# Side-chain swaps in a minibinder against the flavin reductase RutF

The binder covered a patch on the bacterial NADH-FMN oxidoreductase RutF formed by a short helix, the loop after it, neighbouring strands and the C-terminal stretch. This surface mixed aromatic side chains with basic ones. All structures and binding outcomes were estimated by computation, and none was measured.

Target sequence: MNLEAKKKALRMITYGLYILTSKSGDRYSAGTVNWLSQASFEPPLVMVGVRRDSGLYGVISESNVFAVNILGSEQKEIASAFFKPTIVEGDKINGYKFEFGETGSPLLVDLPAFFECKVVDKVERGDHAIFVGEIVNAGVRNETKPLIMWDTGWFYGG

Starting 71-residue minibinder: QESENYTPEERATIMYETMKGVLEQAPPEDRDETFDNFANVMMGDRKEIRKQIREAFQRGDEEEVYRLLRQ

Here is the predicted structure of the unmutated complex.
């Protein structure tokens, strides 16, 4: 396989940026992810890649639920805050206010939209697990342009 | 849509400033994990360059960090 072509081709994949959240008992996890896509209309499915050595992987595997918090185009700084380990203090995760969704997953209230999922399948063939989530709840707080990874200059792939 | 056509030099600058801000805001004991989370999203499967960037940043070698990010 041409490794240079592989790297260049994979860098052409486009991504959003999202904060993935979950909670199991007293264990919380929240982290910035970009490997998200819609995967089915009926049932309404998404797929999300989660690094298997992450807190997100552990909490989602236990709770079997997660939320996807949609970042607005002006919220690049919030994406940056969720590269840090998850710290919960009162009603804030990494300094951002949250409330519990219908699944018990944290919903970041300053973000324009969210959807919540139950895990219905998982693929563990590589260093990321692919969680397949069925959407069970969604909301829009403010219709705005979402954060697009390409627009940040943060370039991933390959 | 000001961000659609970044040059390699502009991307390296944006990446450096973002990495610096993220790591400096993190407590020192969390910086290795924070770098790994950042690099996983931002740098992909570039293990050797990621290692070199982390080491250069830890020793304060800003010129080397910038040079590596331009690759």
């Amino acid at each position: 396989m041409n490794l240079e072509a592989k790297k260049k081709a994979l860098r052409m994949i486009t991504y959003g940026l999202y904060i993935l959240t979950s909670k199991s008992g007293d264990r919380y996890s929240a982290g910035t992810v970009n490997w998200l896509s819609q995967a089915s209309f009926e049932p309404p499915l998404v797929m999300v890649g989660v690094r298997r050595d992450s807190g997100l992987y552990g909490v989602i595997s236990e709770s079997n639920v997660f939320a996807v918090n949609i970042l607005g185009s002006e919220q690049k700084e919030i994406a940056s805050a969720f590269f840090k380990p998850t710290i919960v203090e009162g009603d804030k995760i990494n300094g951002y206010k949250f409330e519990f969704g219908e699944t018990g997953s944290p919903l970041l209230v300053d973000l324009p939209a969210f959807f919540e999922c139950k895990v219905v399948d998982k693929v563990e063939r590589g260093d990321h697990a692919i969680f397949v989530g069925e959407i069970v709840n969604a909301g829009v707080r403010n219709e705005t342009k979402p954060l697009i990874m390409w627009d940040t200059g943060w370039f991933y792939g390959g | 849509q000001e961000s659609e056509n970044y040059t390699p030099e502009e991307r390296a600058t944006i990446m450096y400033e973002t990495m610096k801000g993220v790591l400096e805001q993190a407590p020192p004991e969390d910086r290795d994990e924070t770098f790994d989370n950042f690099a996983n999203v931002m740098m992909g499967d570039r293990k050797e360059i990621r290692k070199q960037i982390r080491e250069a940043f830890q020793r304060g070698d800003e010129e080397e960090v910038y040079r590596l990010l331009r690759q």

Each design was made from the current lead, initially the starting sequence, and compared with it. Residues belong to the binder unless labelled as the target's.

1. F38Y+M42Y changed two helix 2 residues that lay against target F83, with M42 also contacting target W154. Predicted binding was sharply reduced, and no reliable bound arrangement emerged. This hydrophobic patch may not accommodate added hydroxyls or bulk, though the swaps were not separated.

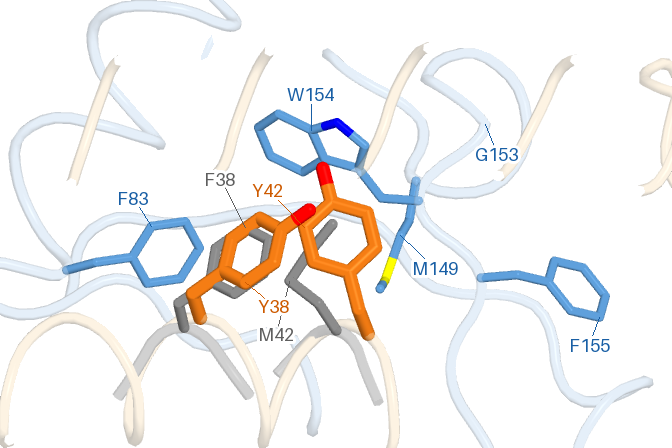
F38Y+M42Y overlaid on the earlier pose near target F83, M149 and W154, with old side chains gray, new ones orange and target residues blue. Throughout, dashed lines are the polar contacts of just the one model drawn; only those that persist from model to model count as bonds in the text.

2. D45S replaced a loop residue with no consistent target contact. Predicted binding was unchanged, and the swap was not kept. Serine only grazed target G158, suggesting that the lost charge had contributed little.

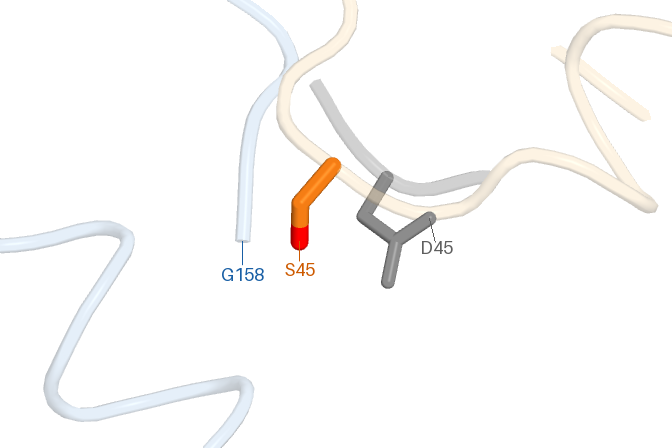
D45S beside target G158.

3. V41N+D45L altered a helix 2 valine resting on target N34 and F83, along with the same loop aspartate. The pair was computed to be unfavorable, and the binder could not be placed with confidence. Since D45 had proved replaceable, a polar amide against the aromatic ring was the likelier cause, although leucine was never tested alone.

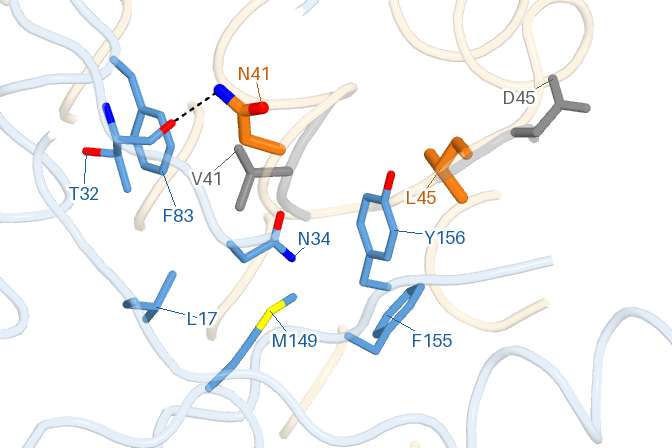
V41N+D45L with target residues including N34, F83 and M149.

4. A26V enlarged a loop residue that lay against target K84. The modelled interaction got stronger, and this design became the current lead. Valine kept that contact and Q25 gained a hydrogen bond to the same lysine, while T34 lost its packing on target F83. The branched side chain probably fitted the lysine's aliphatic stem better.

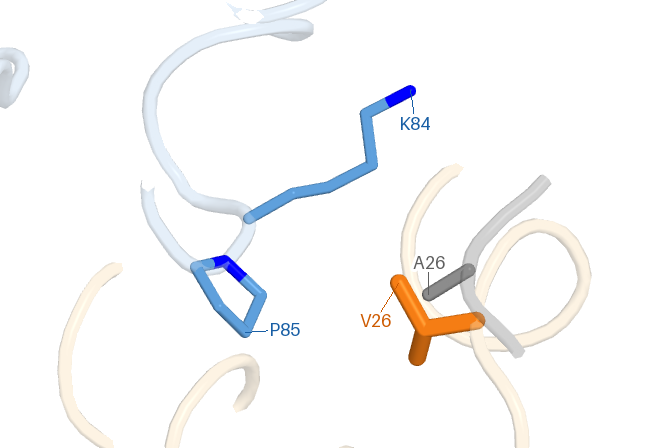
A26V beside target K84 and P85.

5. S3R+R11K changed a loop serine that brushed target W150 and D151, and a helix 1 arginine at the fringe of target W150 and G153 to F155. Predicted binding was essentially the same, so neither was retained. Both new residues remained marginal, apparently too loosely engaged to matter.

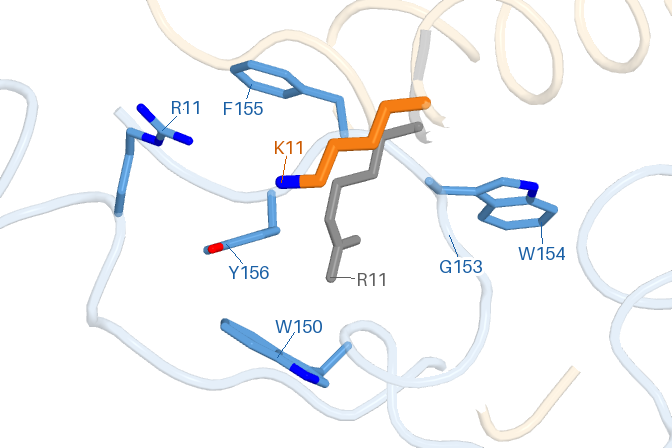
R11K near target W150, G153, W154 and F155.

6. Q25E+N40D made two amides acidic. Q25 in helix 1 had hydrogen-bonded to target K84, while N40 in helix 2 had leaned on target R51 and hydrogen-bonded to target H128. The pair was predicted to strengthen binding and was carried forward. E25 formed a salt bridge with the lysine, and D40 formed one with the arginine while keeping the histidine bond. R46 also settled against target G157. Charge complementarity plausibly explained the gain, though neither swap could be credited alone.

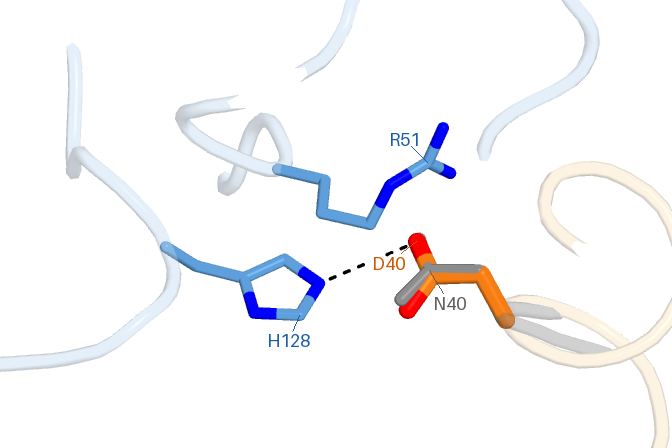
N40D beside target R51 and H128.

7. E33R+D40A replaced two helix 2 acids, one resting on target P85 and the other bonded to target R51 and H128. This was expected to hurt substantially. R33 found no stable partner, and A40 still met the arginine but made neither polar bond. Shifting the helix toward positive charge probably suited this basic surface poorly.

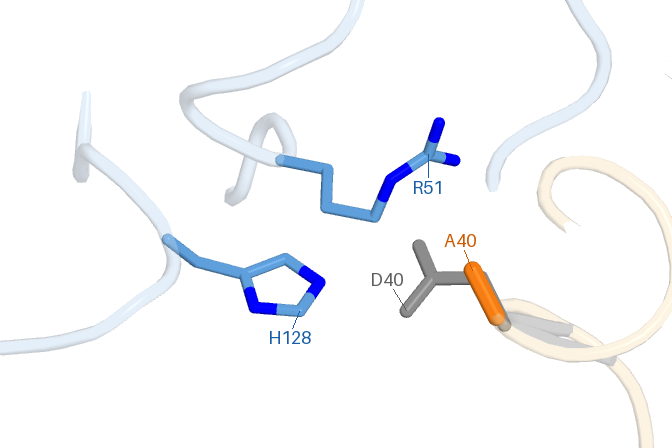
D40A beside target R51 and H128.

8. T7S trimmed a loop residue that had no persistent contact with the target. It made no appreciable difference to predicted binding and was set aside. Serine also stayed clear. R46 lost its contact with target G157, which thus seemed dispensable.

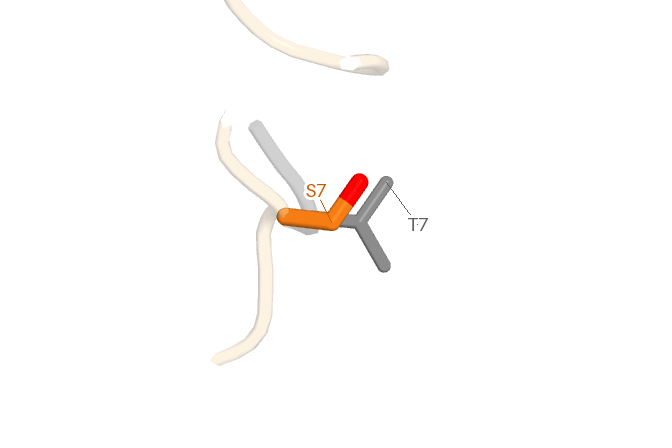
T7S, with no target residue close enough to be drawn.

9. E33N shortened and neutralized the glutamate lying on target P85. The modelled interaction got weaker. Asparagine left the proline and only skimmed target R51, and the D40 salt bridge disappeared. As arginine had also failed to hold the proline contact, glutamate's reach and negative charge may both have mattered.

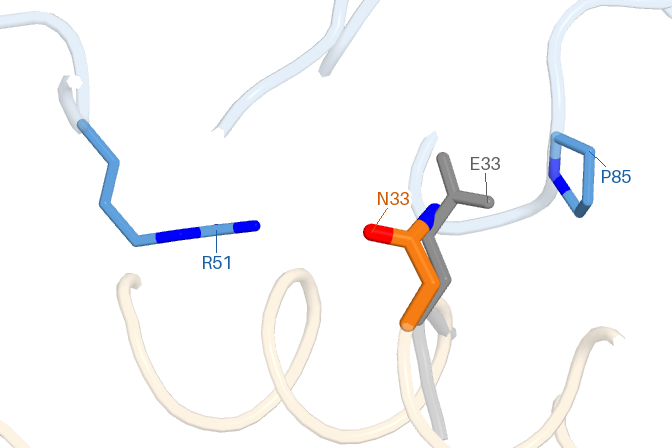
E33N near target R51 and P85.

10. E4K+Q71N changed loop residues near the two termini, which lightly touched target D151 and target R11, respectively. Predicted binding stayed level, and the current lead stood. K4 remained peripheral, whereas N71 made backbone hydrogen bonds with target K7 and R11. Such bonds at a presumably mobile chain end seemed to add little.

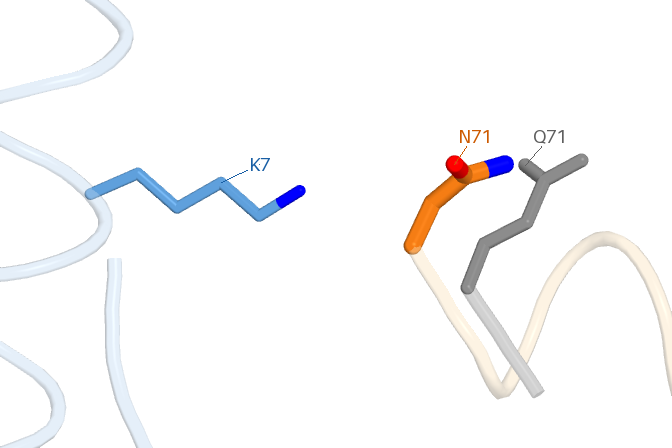
Q71N near target K7.

11. M15S+F38K replaced a helix 1 methionine packed against target W154 and F155, and the phenylalanine on target F83. The combination was computed to be strongly unfavorable. S15 bonded to the backbone of target F155 but left the tryptophan, while K38 still lay on target F83. New contacts from R11 and L69 did not compensate, probably because hydrophobic cover had been lost and a charge placed against an aromatic ring.

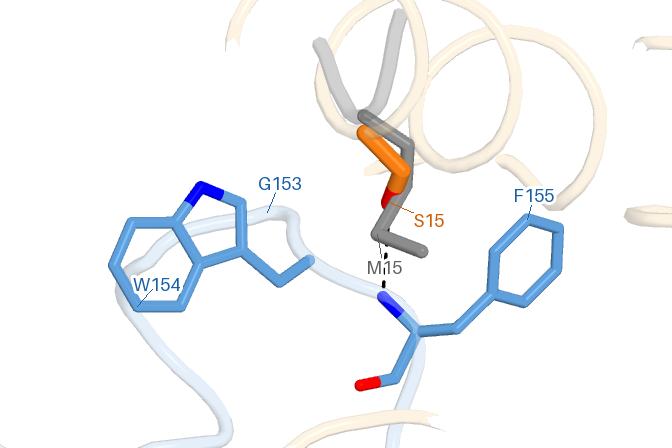
M15S beside target G153, W154 and F155.

12. Q1R+Q71A swapped the terminal residues, the first grazing target K145 and D151 and the last grazing target R11. Predicted binding was unchanged, and both were dropped. The replacements made only glancing contacts, again suggesting tolerant termini.

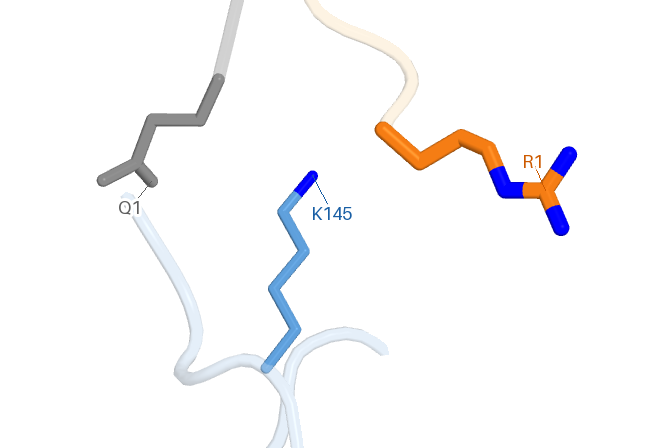
Q1R near target K145, with the old binder overlaid on the new pose.

13. V22A+D40E shrank a helix 1 valine seated on target S80 and F83, and lengthened the aspartate bonded to target R51 and H128. A large loss of binding was predicted. A22 lost both partners, whereas E40 preserved the salt bridge and hydrogen bond. The gap at position 22 was therefore the more likely cause, though the longer acid may have contributed.

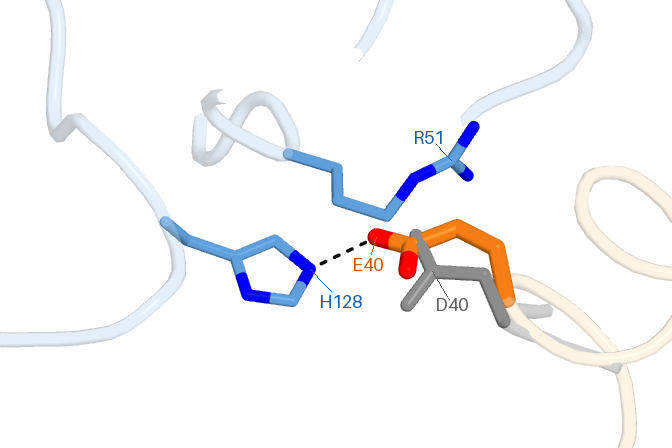
D40E beside target R51 and H128.

14. V22N+M43L changed the same valine and a helix 2 methionine whose backbone bonded to that of target G157. Predicted binding was improved, and this design became the current lead. N22 hydrogen-bonded to target S80 while still covering target F83. L43 had no lasting target contact, and D40 lost its packing and salt bridge with target R51. A mid-sized amide plausibly suited this half-polar site, but an indirect effect of L43 could not be excluded.

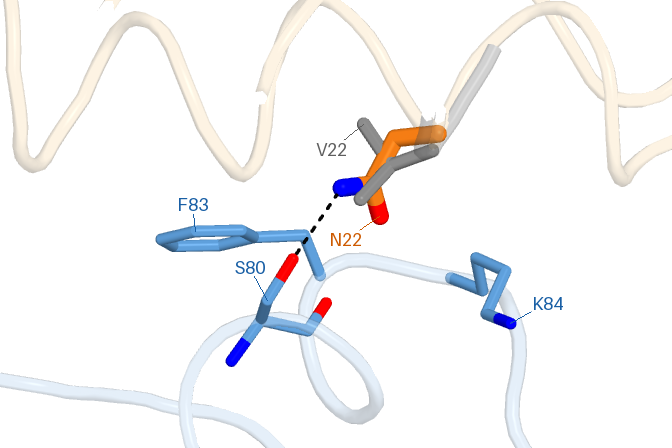
V22N beside target S80, F83 and K84.

15. E25G+N37Q removed the salt bridge partner of target K84 and extended a helix 2 asparagine that hydrogen-bonded to target R51 and the backbone of target F83. The modelled interaction became much weaker, with no dependable pose. Glycine may have loosened helix 1, and glutamine may have overreached closely spaced partners.

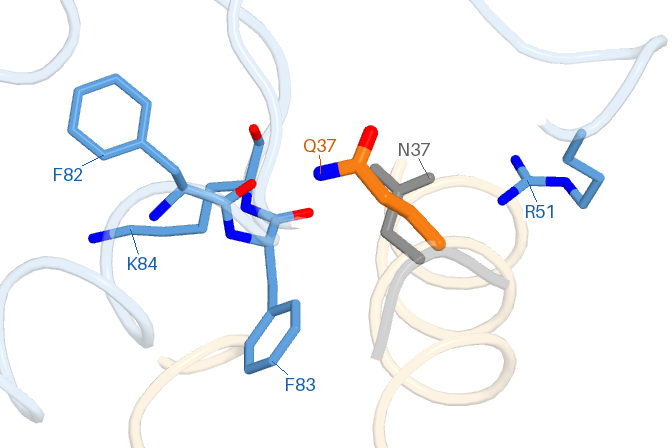
N37Q overlaid on the earlier pose near target R51, F82, F83 and K84.

16. N22Y+E25D altered the helix 1 residues engaging target S80 and F83, and target K84, respectively. The pair was predicted to weaken binding greatly. D25 kept the salt bridge, but Y22 lay on target S80 and K84 without the hydrogen bond or the phenylalanine contact. Tyrosine was probably too large, although the shorter acid may also have been costly.

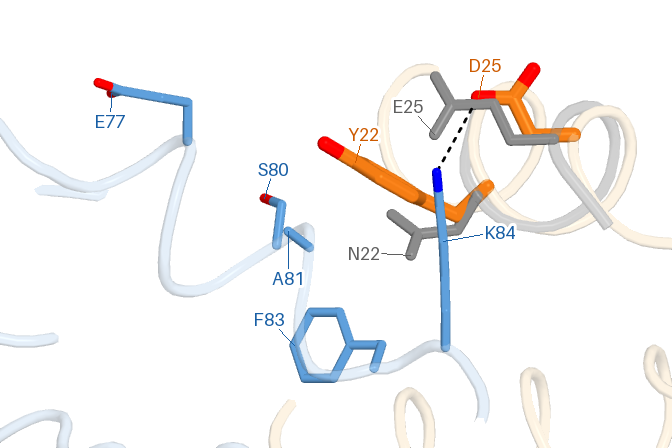
N22Y+E25D near target S80, F83 and K84.

17. R46Q+L68F replaced a loop arginine close to the like charges of target K7 and R11, and a helix 4 leucine with no regular target contact. This was expected to hurt. Yet Q46 hydrogen-bonded to both basic residues, the D40 salt bridge returned, and F68 stayed off the target. The contacts did not explain the result; the larger F68 might have disturbed the binder's own packing.

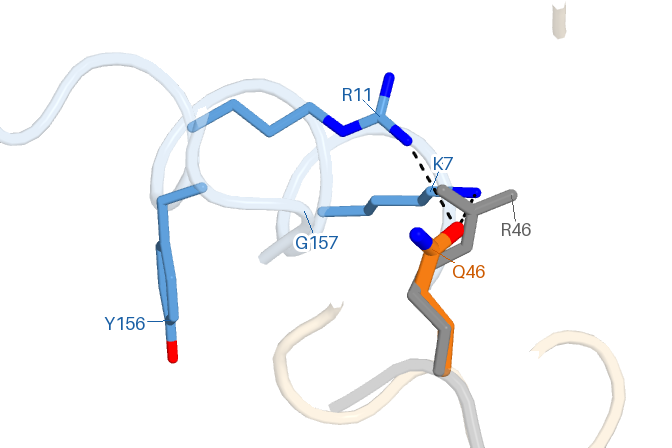
R46Q near target K7, R11, Y156 and G157.

18. E4D+M42Q shortened a loop glutamate lying on target W150 near target D151, and made the methionine on target F83 and W154 polar. Predicted binding fell steeply. D4 hardly reached the target, while Q42 still contacted both rings. Because position 4 had tolerated lysine earlier, burying an amide between aromatics was the more plausible cost.

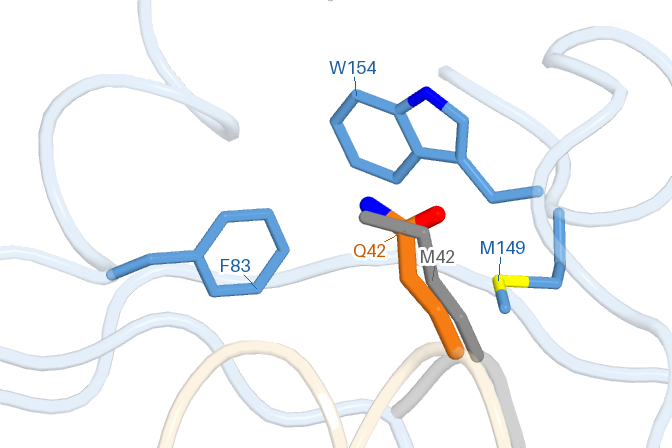
M42Q beside target F83, M149 and W154.

19. R11L+I14L changed two helix 1 residues that both rested on target G153. The pair was computed to be highly unfavorable. L11 kept the contact but L14 lost it, and a restored D40 salt bridge did not compensate. Isoleucine's branching may have fitted the flat glycine surface better, or position 11, which had accepted lysine, may have needed a long basic side chain.

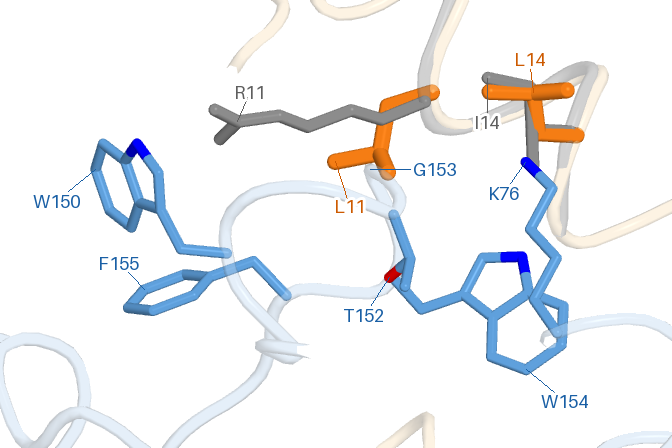
R11L+I14L near target T152, G153 and W154.

The best design overall was design 14, which carried V22N+Q25E+A26V+N40D+M43L. Its interface was modelled with confidence, and its predicted binding was much stronger than that of the starting sequence.

Final sequence: QESENYTPEERATIMYETMKGNLEEVPPEDRDETFDNFADVMLGDRKEIRKQIREAFQRGDEEEVYRLLRQ

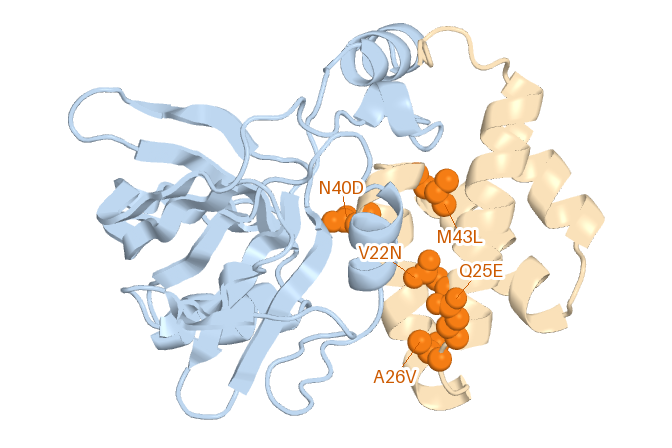
The final complex, with the target pale blue, the binder pale orange and side chains that differ from the start as orange spheres.

The predictions favored hydrophobic cover of target F83 and W154 by M15, F38, V41 and M42, with I14 against target G153. Around this core they favored fitted polar residues: N22 at target S80, N37 at target R51 and the backbone of target F83, and T18 at target W154, although T18 was never varied. Target K84 was best served by E25 and V26, target P85 by E33, and target H128 by D40, whose salt bridge to target R51 came and went. Most of these preferences were inferred from paired swaps. The predictions argued against polar or charged replacements in the core, very small or bulky residues at position 22, and removal of the acid at position 33. Swaps at the chain ends offered little, and extra polar bonds did not by themselves improve predicted binding.